# Fitting a minibinder to the molybdopterin synthase catalytic subunit

How do you cover a patch of aromatic rings when charged side chains sit all around it? Rings favor nonpolar company, while charges need either water or a suitable partner. This site on the molybdopterin synthase catalytic subunit from Pseudomonadota poses that problem for an 85-residue helical minibinder, which faces it with its second and third helices.

All structures here are computer models, and every effect on binding is predicted from those models rather than measured.

Target sequence: MILVQEADFDTAALTAGLRAKAGSQAGALVTFTGYVRDYAPGQATETLYLEHYPGMCERELEAIARRARERWQLAGTVIAHRIGALPREDQIVFVAAASAHRGDAFQACEFMIDALKTRAPFWKRETLADGNRFWVQQRVEDDTRTHAWEENKDKP

Starting binder sequence: SHHHLSAEELSKLLEALEKELKKFIKKYDDGELTPEQFEKMMREFMRIAQEYMAKGDTTEENYKKLEKFKEMFGEYFQKFLEKNR

The two are predicted to dock like this:
């Protein structure tokens, strides 16, 4: 399931829906929720702005989820991502993976989170409590983790 | 980091990126690219613009250049989706 929306999402409802779709053979379900947090120590974030092009974001998120399903034995996946103006402490993104095997569920969830950080097509900008604006950049650390997934498929 | 962009450097890079996007769009309109190739490159143009803005000094002038790029990018991506439905 891929959701791209301005409105908030209910993580309990998304978890229950994934569990129902995954069926009785999926013994493990791993979730991640991302929130708007302060930009830096002493610099409170007031609003995170996420802009996208309709269709582009959904197609990329589906590709990420499909790669996860191809690589691990999954009973289901969810990516729900908000767009627009997100106030501080709001939910941004929910990622979930269900599997018969907890290792697959953990790895698939982490893979999808790392892929989102490097590939999700959003214009990200933050407004601080003091009114300053700046653009959020992808970092070398995120690229390094993505490379690690490409080279290593089975690591504790 | 060693890769901060001055306001002037950012301005030149944004202008070059817009020019390259226009050339790329023309190639697609002329039938020189598959829909898949076009979509991949559109995503790459967006990623590059995001990287420039994150590395560079954001002035009012550079903010306006980015908004112009975003508007042109969005218009052509919508046309692409409509053409390939």
């Amino acid at each position: 399931m891929i959701l791209v929306q301005e409105a908030d999402f209910d993580t309990a409802a998304l978890t229950a829906g994934l569990r129902a779709k995954a069926g009785s053979q999926a013994g493990a379900l791993v979730t991640f929720t991302g929130y708007v947090r302060d930009y830096a120590p002493g610099q409170a974030t007031e609003t995170l702005y996420l802009e996208h092009y309709p269709g582009m974001c959904e197609r990329e998120l589906e590709a990420i989820a499909r790669r996860a399903r191809e690589r691990w034995q999954l009973a289901g996946t969810v990516i729900a991502h908000r767009i627009g103006a997100l106030p501080r402490e709001d939910q941004i993104v929910f990622v979930a993976a269900a599997s018969a095997h907890r290792g697959d569920a953990f790895q698939a969830c982490e893979f999808m989170i790392d892929a989102l950080k490097t590939r999700a097509p959003f214009w990200k900008r933050e407004t601080l409590a003091d009114g300053n604006r700046f653009w959020v950049q992808q970092r070398v650390e995120d690229d390094t983790r993505t490379h690690a997934w490409e080279e290593n498929k089975d690591k504790p | 980091s060693h890769h901060h962009l001055s306001a002037e450097e950012l301005s030149k890079l944004l202008e070059a990126l817009e020019k390259e996007l226009k050339k790329f769009i023309k190639k697609y309109d002329d039938g020189e690219l598959t829909p898949e190739q076009f979509e991949k490159m559109m995503r790459e143009f967006m990623r590059i613009a995001q990287e420039y803005m994150a590395k560079g000094d954001t002035t009012e002038e550079n903010y306006k250049k980015l908004e112009k790029f975003k508007e042109m990018f969005g218009e052509y991506f919508q046309k692409f989706l409509e053409k390939n439905r």

Each mutant carries one substitution and is compared with the baseline, the best design up to that point.

## The aromatic patch and its borders

The first mutant has isoleucine in place of the binder's Ala54, and it is predicted to bind less strongly than the starting design. This helix 2 alanine makes no lasting contact with the target, and with isoleucine the binder cannot be placed reliably. A side chain that branches next to the backbone may sit poorly at this point in the helix, though the contacts do not settle the matter.

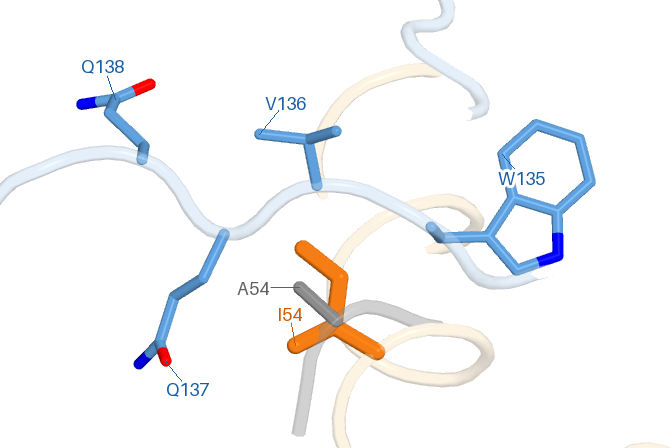
Isoleucine (orange) in place of the binder's Ala54 (gray), with target residues Trp135, Val136, Gln137 and Gln138 in blue. Only one of the repeated predictions is pictured each time, with dashes for its possible hydrogen bonds; the text counts only contacts that most of the models share.

Against the same baseline, valine in place of the binder's Phe73 sharply lowers predicted affinity. The phenylalanine reaches from helix 3 to the target's Tyr53 and Met56, whereas the mutant has no dependable bound structure. Valine is also nonpolar, but it may be too short to fill this space.

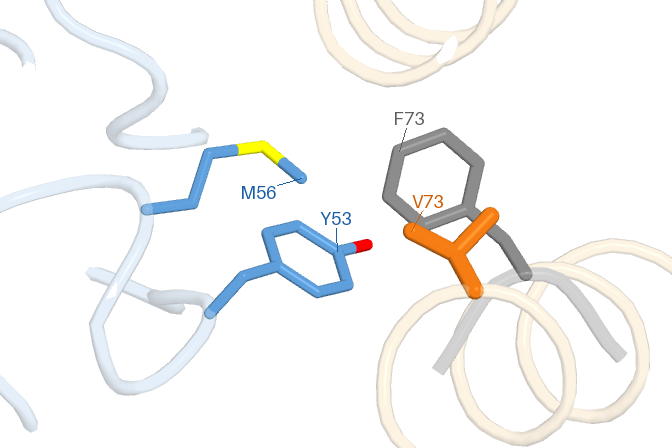
Valine in place of the binder's Phe73, with target residues Tyr53 and Met56.

Introducing tyrosine in place of the binder's Ala54 is expected to leave binding about the same. The ring rests against the target's Gln137, a contact alanine lacks in this baseline. There appears to be room for a large side chain but little reward for supplying one, and alanine stays.

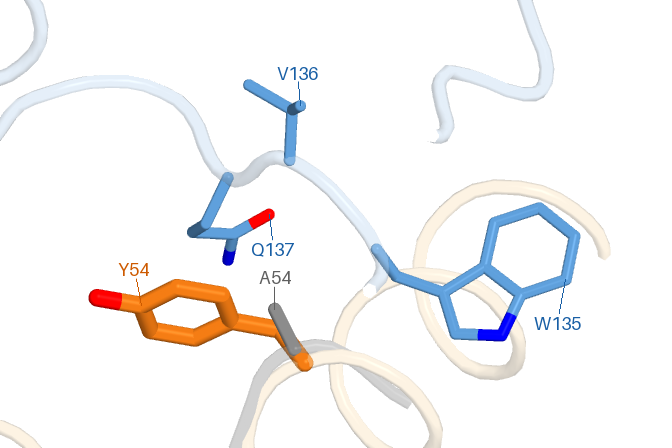
Tyrosine in place of the binder's Ala54, with target residues Trp135, Val136 and Gln137.

Methionine in place of Gly74, on the binder's helix 3, strongly disfavors modelled binding. The glycine only grazes the target's Tyr53, and the mutant's position on the target is uncertain. Glycine may be useful for the clearance it leaves, which a long side chain would take away.

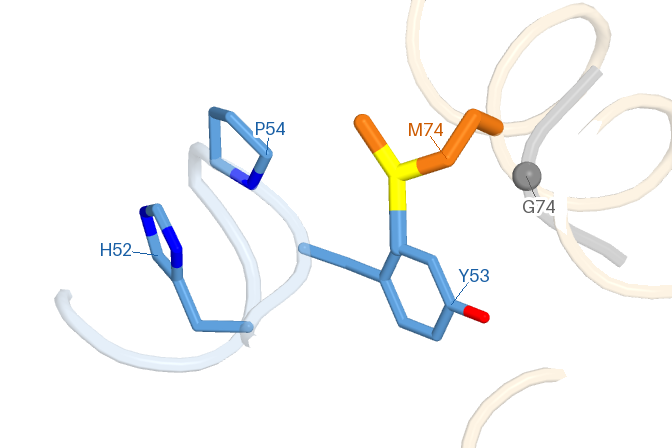
Methionine in place of the binder's Gly74, with target residues His52, Tyr53 and Pro54.

The mutant with lysine in place of the binder's Met46 seems, by prediction, to bind far less strongly than the baseline. From helix 2, methionine nestles among the target's Tyr53, Pro121, Phe122 and Trp123. Lysine yields no convincing complex. It has a similar reach, but its charged tip would probably have to shed water in largely nonpolar surroundings.

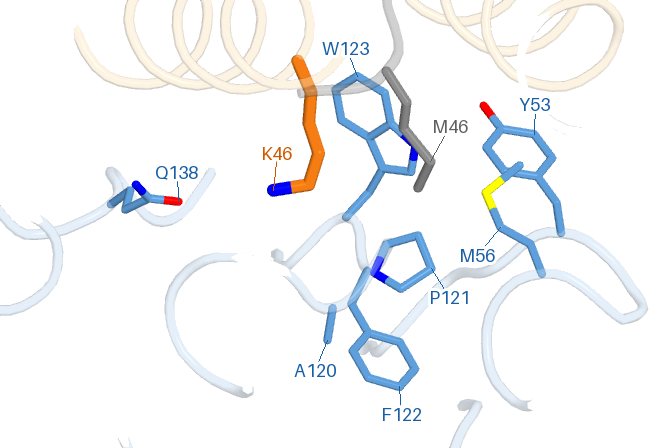
Lysine in place of the binder's Met46, with target residues including Tyr53, Pro121, Phe122 and Trp123.

## Along helix 3 and the loop before it

With the starting design still the baseline, isoleucine in place of the binder's Thr58 keeps computed affinity roughly level. This loop threonine just brushes the target's Trp135, and isoleucine finds no consistent partner. Extra nonpolar surface presumably adds little when it covers nothing, and threonine is retained.

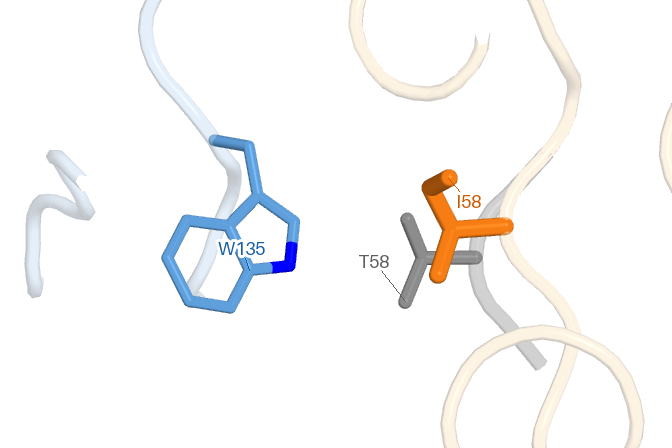
Isoleucine in place of the binder's Thr58, with target residue Trp135.

Introducing proline in place of the binder's Leu81 is predicted to lower binding greatly. The leucine, near the end of helix 3, only skims the target's Pro54 and Gly55, yet the mutant has no reliable placement. The likelier trouble is the backbone, since proline lacks the amide hydrogen that helical hydrogen bonding requires.

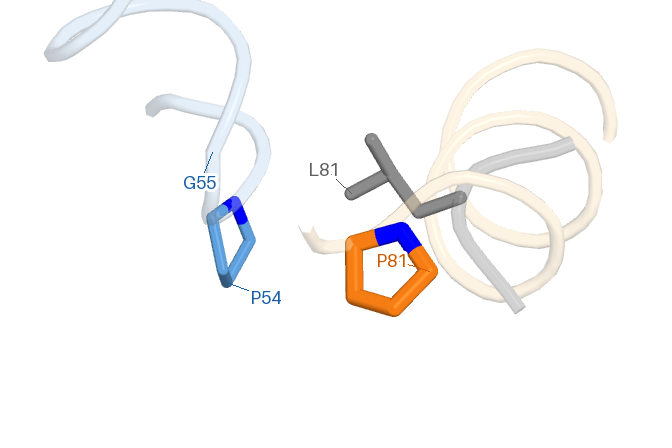
Proline in place of the binder's Leu81, overlaid on the baseline's pose, with target residues Pro54 and Gly55.

Glutamate in place of Lys70, midway along the binder's helix 3, heavily disfavors predicted binding. The lysine forms a salt bridge with the target's Glu51, makes a backbone hydrogen bond to its Tyr53 and lies against its Trp123. No trustworthy complex emerges with glutamate, plausibly because attraction to the target's Glu51 turns into repulsion.

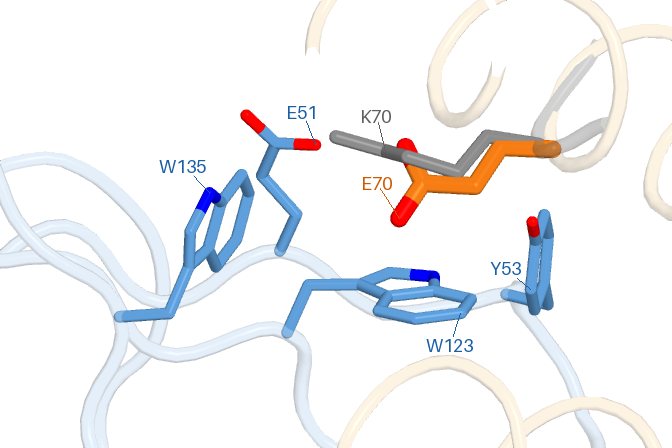
Glutamate in place of the binder's Lys70, overlaid on the baseline's pose, with target residues Glu51, Tyr53, Trp123 and Trp135.

## Facing the target's strands

The mutant with glutamate in place of the binder's Tyr63 is predicted to bind more strongly than the baseline. On helix 3, the tyrosine hydrogen-bonds to the target's Arg133 and leans on its Trp135. Glutamate trades these contacts for a salt bridge with the target's Arg125, and the charge pairing appears to be worth more. This mutant becomes the baseline.

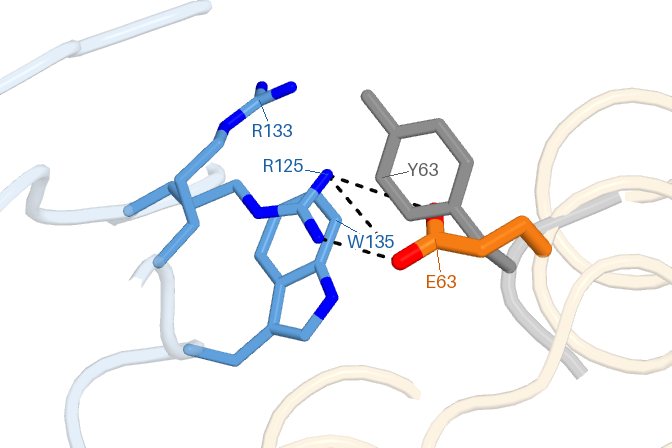
Glutamate in place of the binder's Tyr63, with target residues Arg125, Arg133 and Trp135.

From this new baseline, threonine in place of the binder's Glu63 lowers computed affinity. The salt bridge to the target's Arg125 disappears, and no stable contact replaces it. Being polar is apparently not enough for a side chain that is short and uncharged.

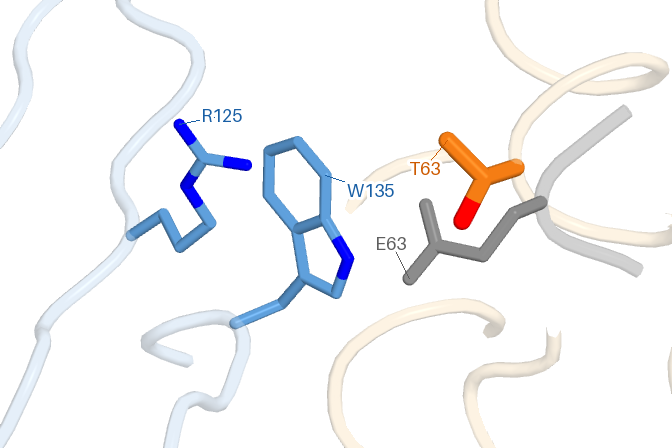
Threonine in place of the binder's Glu63, with target residues Arg125 and Trp135.

Introducing lysine in place of the binder's Glu63 is expected to lower binding by a wide margin. Lysine also loses the bridge to the target's Arg125 without finding another partner. It fares worse than threonine, which suggests an added penalty for putting positive charge near the arginine. Glutamate stays.

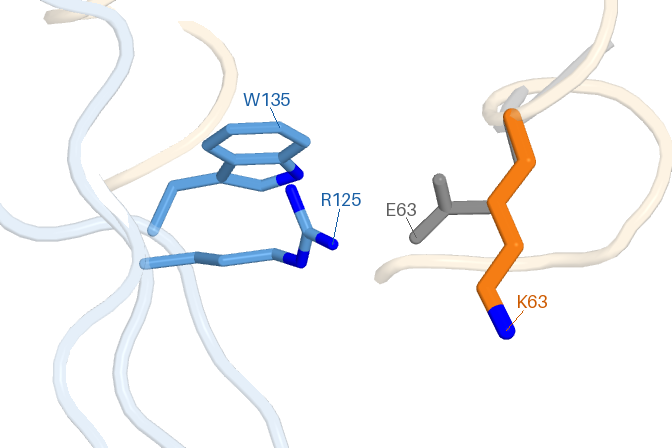
Lysine in place of the binder's Glu63, with target residues Arg125 and Trp135.

Glycine in place of Leu66, on the binder's helix 3, has a roughly neutral influence on modelled binding. Leucine sits against the target's Trp123 and Trp135, while glycine keeps no regular contact. The contacts do not explain why this loss is tolerated, and the baseline keeps its leucine.

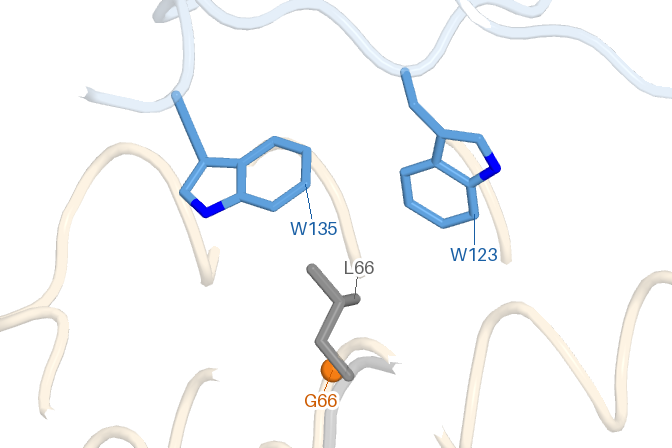
Glycine in place of the binder's Leu66, with target residues Trp123 and Trp135.

With tryptophan in place of its Lys70, the binder is predicted to hold the target far less strongly than the baseline does. Its bound position becomes uncertain. Tryptophan cannot reproduce lysine's salt bridge with the target's Glu51, and its bulk may crowd the target's Tyr53 and Trp123. Together with the glutamate result, this points to a need for a slender, positive side chain.

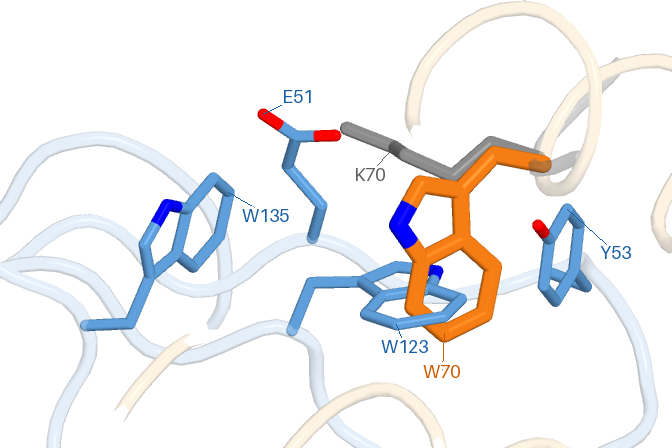
Tryptophan in place of the binder's Lys70, overlaid on the baseline's pose, with target residues Glu51, Tyr53, Trp123 and Trp135.

## Helix 2, from the charged rim inward

Relative to the baseline, leucine in place of the binder's Glu39 raises predicted affinity. Glutamate forms a salt bridge with the target's Arg59, whereas leucine only lightly touches that arginine and the neighboring Glu60.

Other contacts shift too. The binder's Arg47 now meets the target's Gln138, and the binder's Arg43 moves its packing from the target's Glu60 to the target's Arg119, despite bringing like charges together. The gain may come from this resettling, since exposed salt bridges often contribute little, but no single contact clearly explains it. Leu39 joins Glu63 in the baseline.

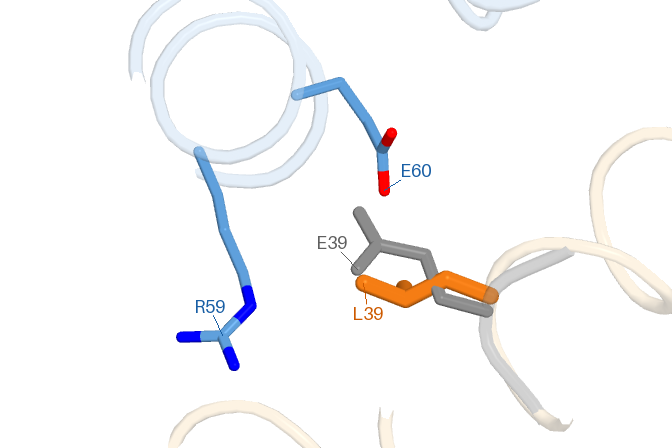
Leucine in place of the binder's Glu39, with the unsubstituted binder overlaid on the mutant's pose beside target residues Arg59 and Glu60.

Introducing glutamine in place of the binder's Met46 is expected to lower binding severely. In this baseline, methionine touches the target's Pro121, Phe122 and Trp123. Glutamine stays against the proline and tryptophan and hydrogen-bonds to the proline's backbone, but loses the phenylalanine. The binder's Gln50 also switches its hydrogen bond along the target's backbone, from Phe122 to Val136. As with lysine, a polar tip seems ill suited to this nonpolar hollow.

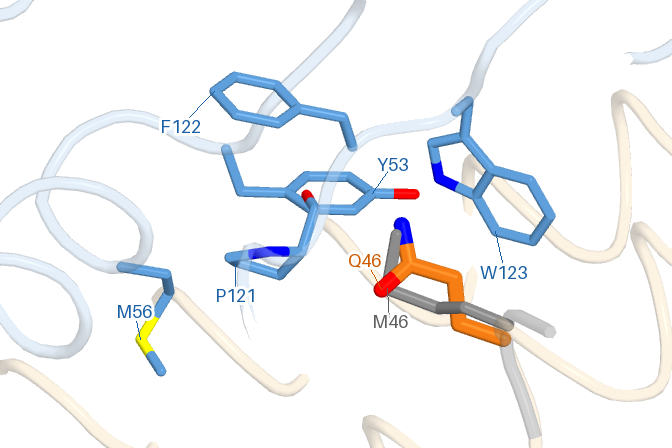
Glutamine in place of the binder's Met46, with target residues Tyr53, Met56, Pro121, Phe122 and Trp123.

## Around the target's Tyr53 and Trp135

Tyrosine in place of Phe77, on the binder's helix 3, disfavors computed binding. Phenylalanine lies against the target's Tyr53 and Met56. Tyrosine keeps the methionine contact and hydrogen-bonds to its backbone, but gives up the target's Tyr53, while the binder's Gln50 loses its packing against the target's Trp135. Accommodating the hydroxyl may cost more in fit than the hydrogen bond repays.

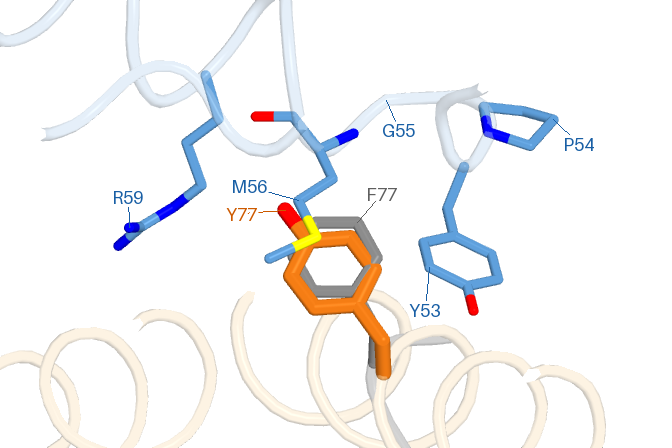
Tyrosine in place of the binder's Phe77, with target residues including Tyr53, Met56 and Arg59.

The mutant with isoleucine in place of the binder's Phe73 is predicted to bind more strongly than the baseline. Here phenylalanine contacts the target's Tyr53, while isoleucine reaches the target's Trp123 as well. Isoleucine is only one carbon larger than valine, and that reach may explain their opposite outcomes, although valine's result comes from a different baseline. Ile73 is carried forward.

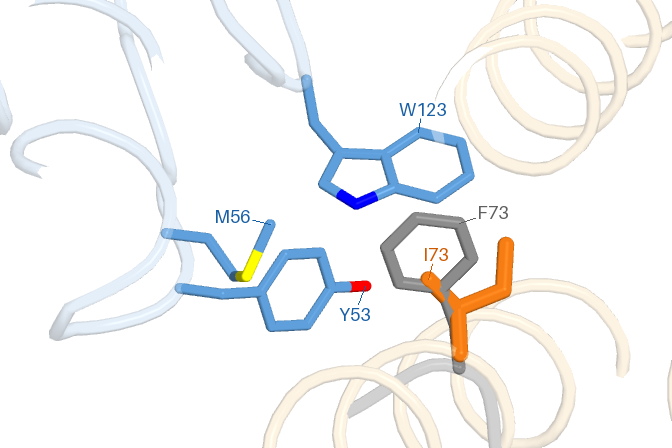
Isoleucine in place of the binder's Phe73, with target residues Tyr53, Met56 and Trp123.

On this updated baseline, phenylalanine in place of the binder's Ala54 keeps predicted affinity about the same. Alanine by now touches the target's Gln137, and phenylalanine adds contact with the target's Trp135. As with tyrosine, a ring seems to fit without clear benefit, so alanine remains.

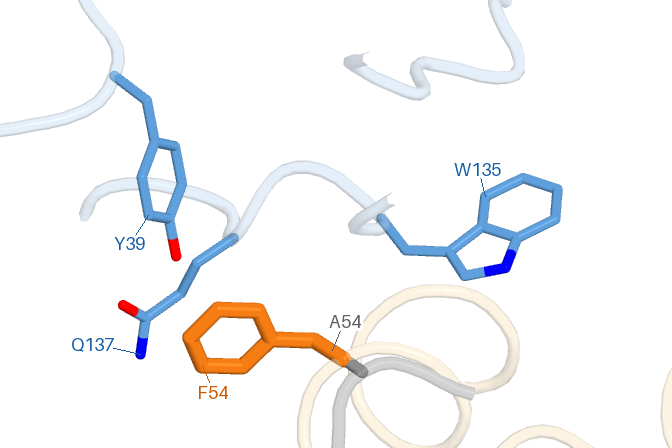
Phenylalanine in place of the binder's Ala54, with target residues Tyr39, Trp135 and Gln137.

## The whole interface

The best design of the series has leucine in place of Glu39, glutamate in place of Tyr63 and isoleucine in place of Phe73. It is predicted to bind far better than the starting design, and its interface is modelled with confidence.

Final binder sequence: SHHHLSAEELSKLLEALEKELKKFIKKYDDGELTPEQFLKMMREFMRIAQEYMAKGDTTEENEKKLEKFKEMIGEYFQKFLEKNR

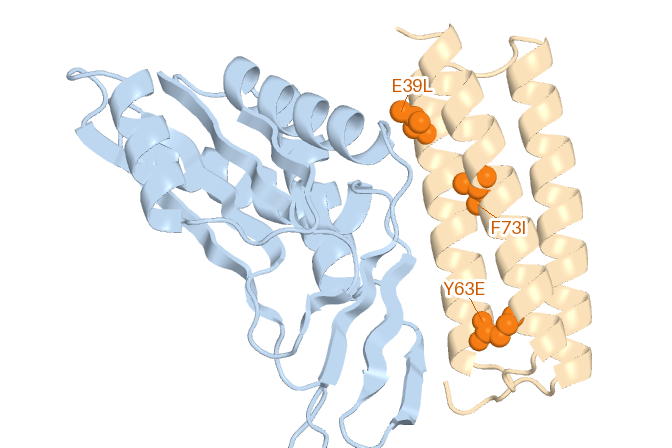
The final complex, with the target in pale blue, the binder in pale orange and the side chains that differ from the start as orange spheres.

The predictions favor a nonpolar center, with the binder's Met46, Ile73 and Phe77 together covering the target's Tyr53, Met56, Pro121, Phe122 and Trp123. Beside it, they favor matched charges: the binder's Lys70 for the target's Glu51, and the binder's Glu63 for the target's Arg125. The binder's Gln50 hydrogen-bonds to the target's backbone at Phe122 and Lys124, though no mutant tests it directly. At binder position 39, leucine is preferred to a salt-bridging glutamate, while positions 54, 58 and 66 tolerate some change without gain.

In the binder, the predictions argue against polar or charged tips at 46, a hydroxyl on the ring at 77, a side chain as short as valine at 73, and removing or reversing the charges at 63 and 70. They also favor leaving glycine at 74, avoiding isoleucine at 54 and keeping proline out of the helix at 81.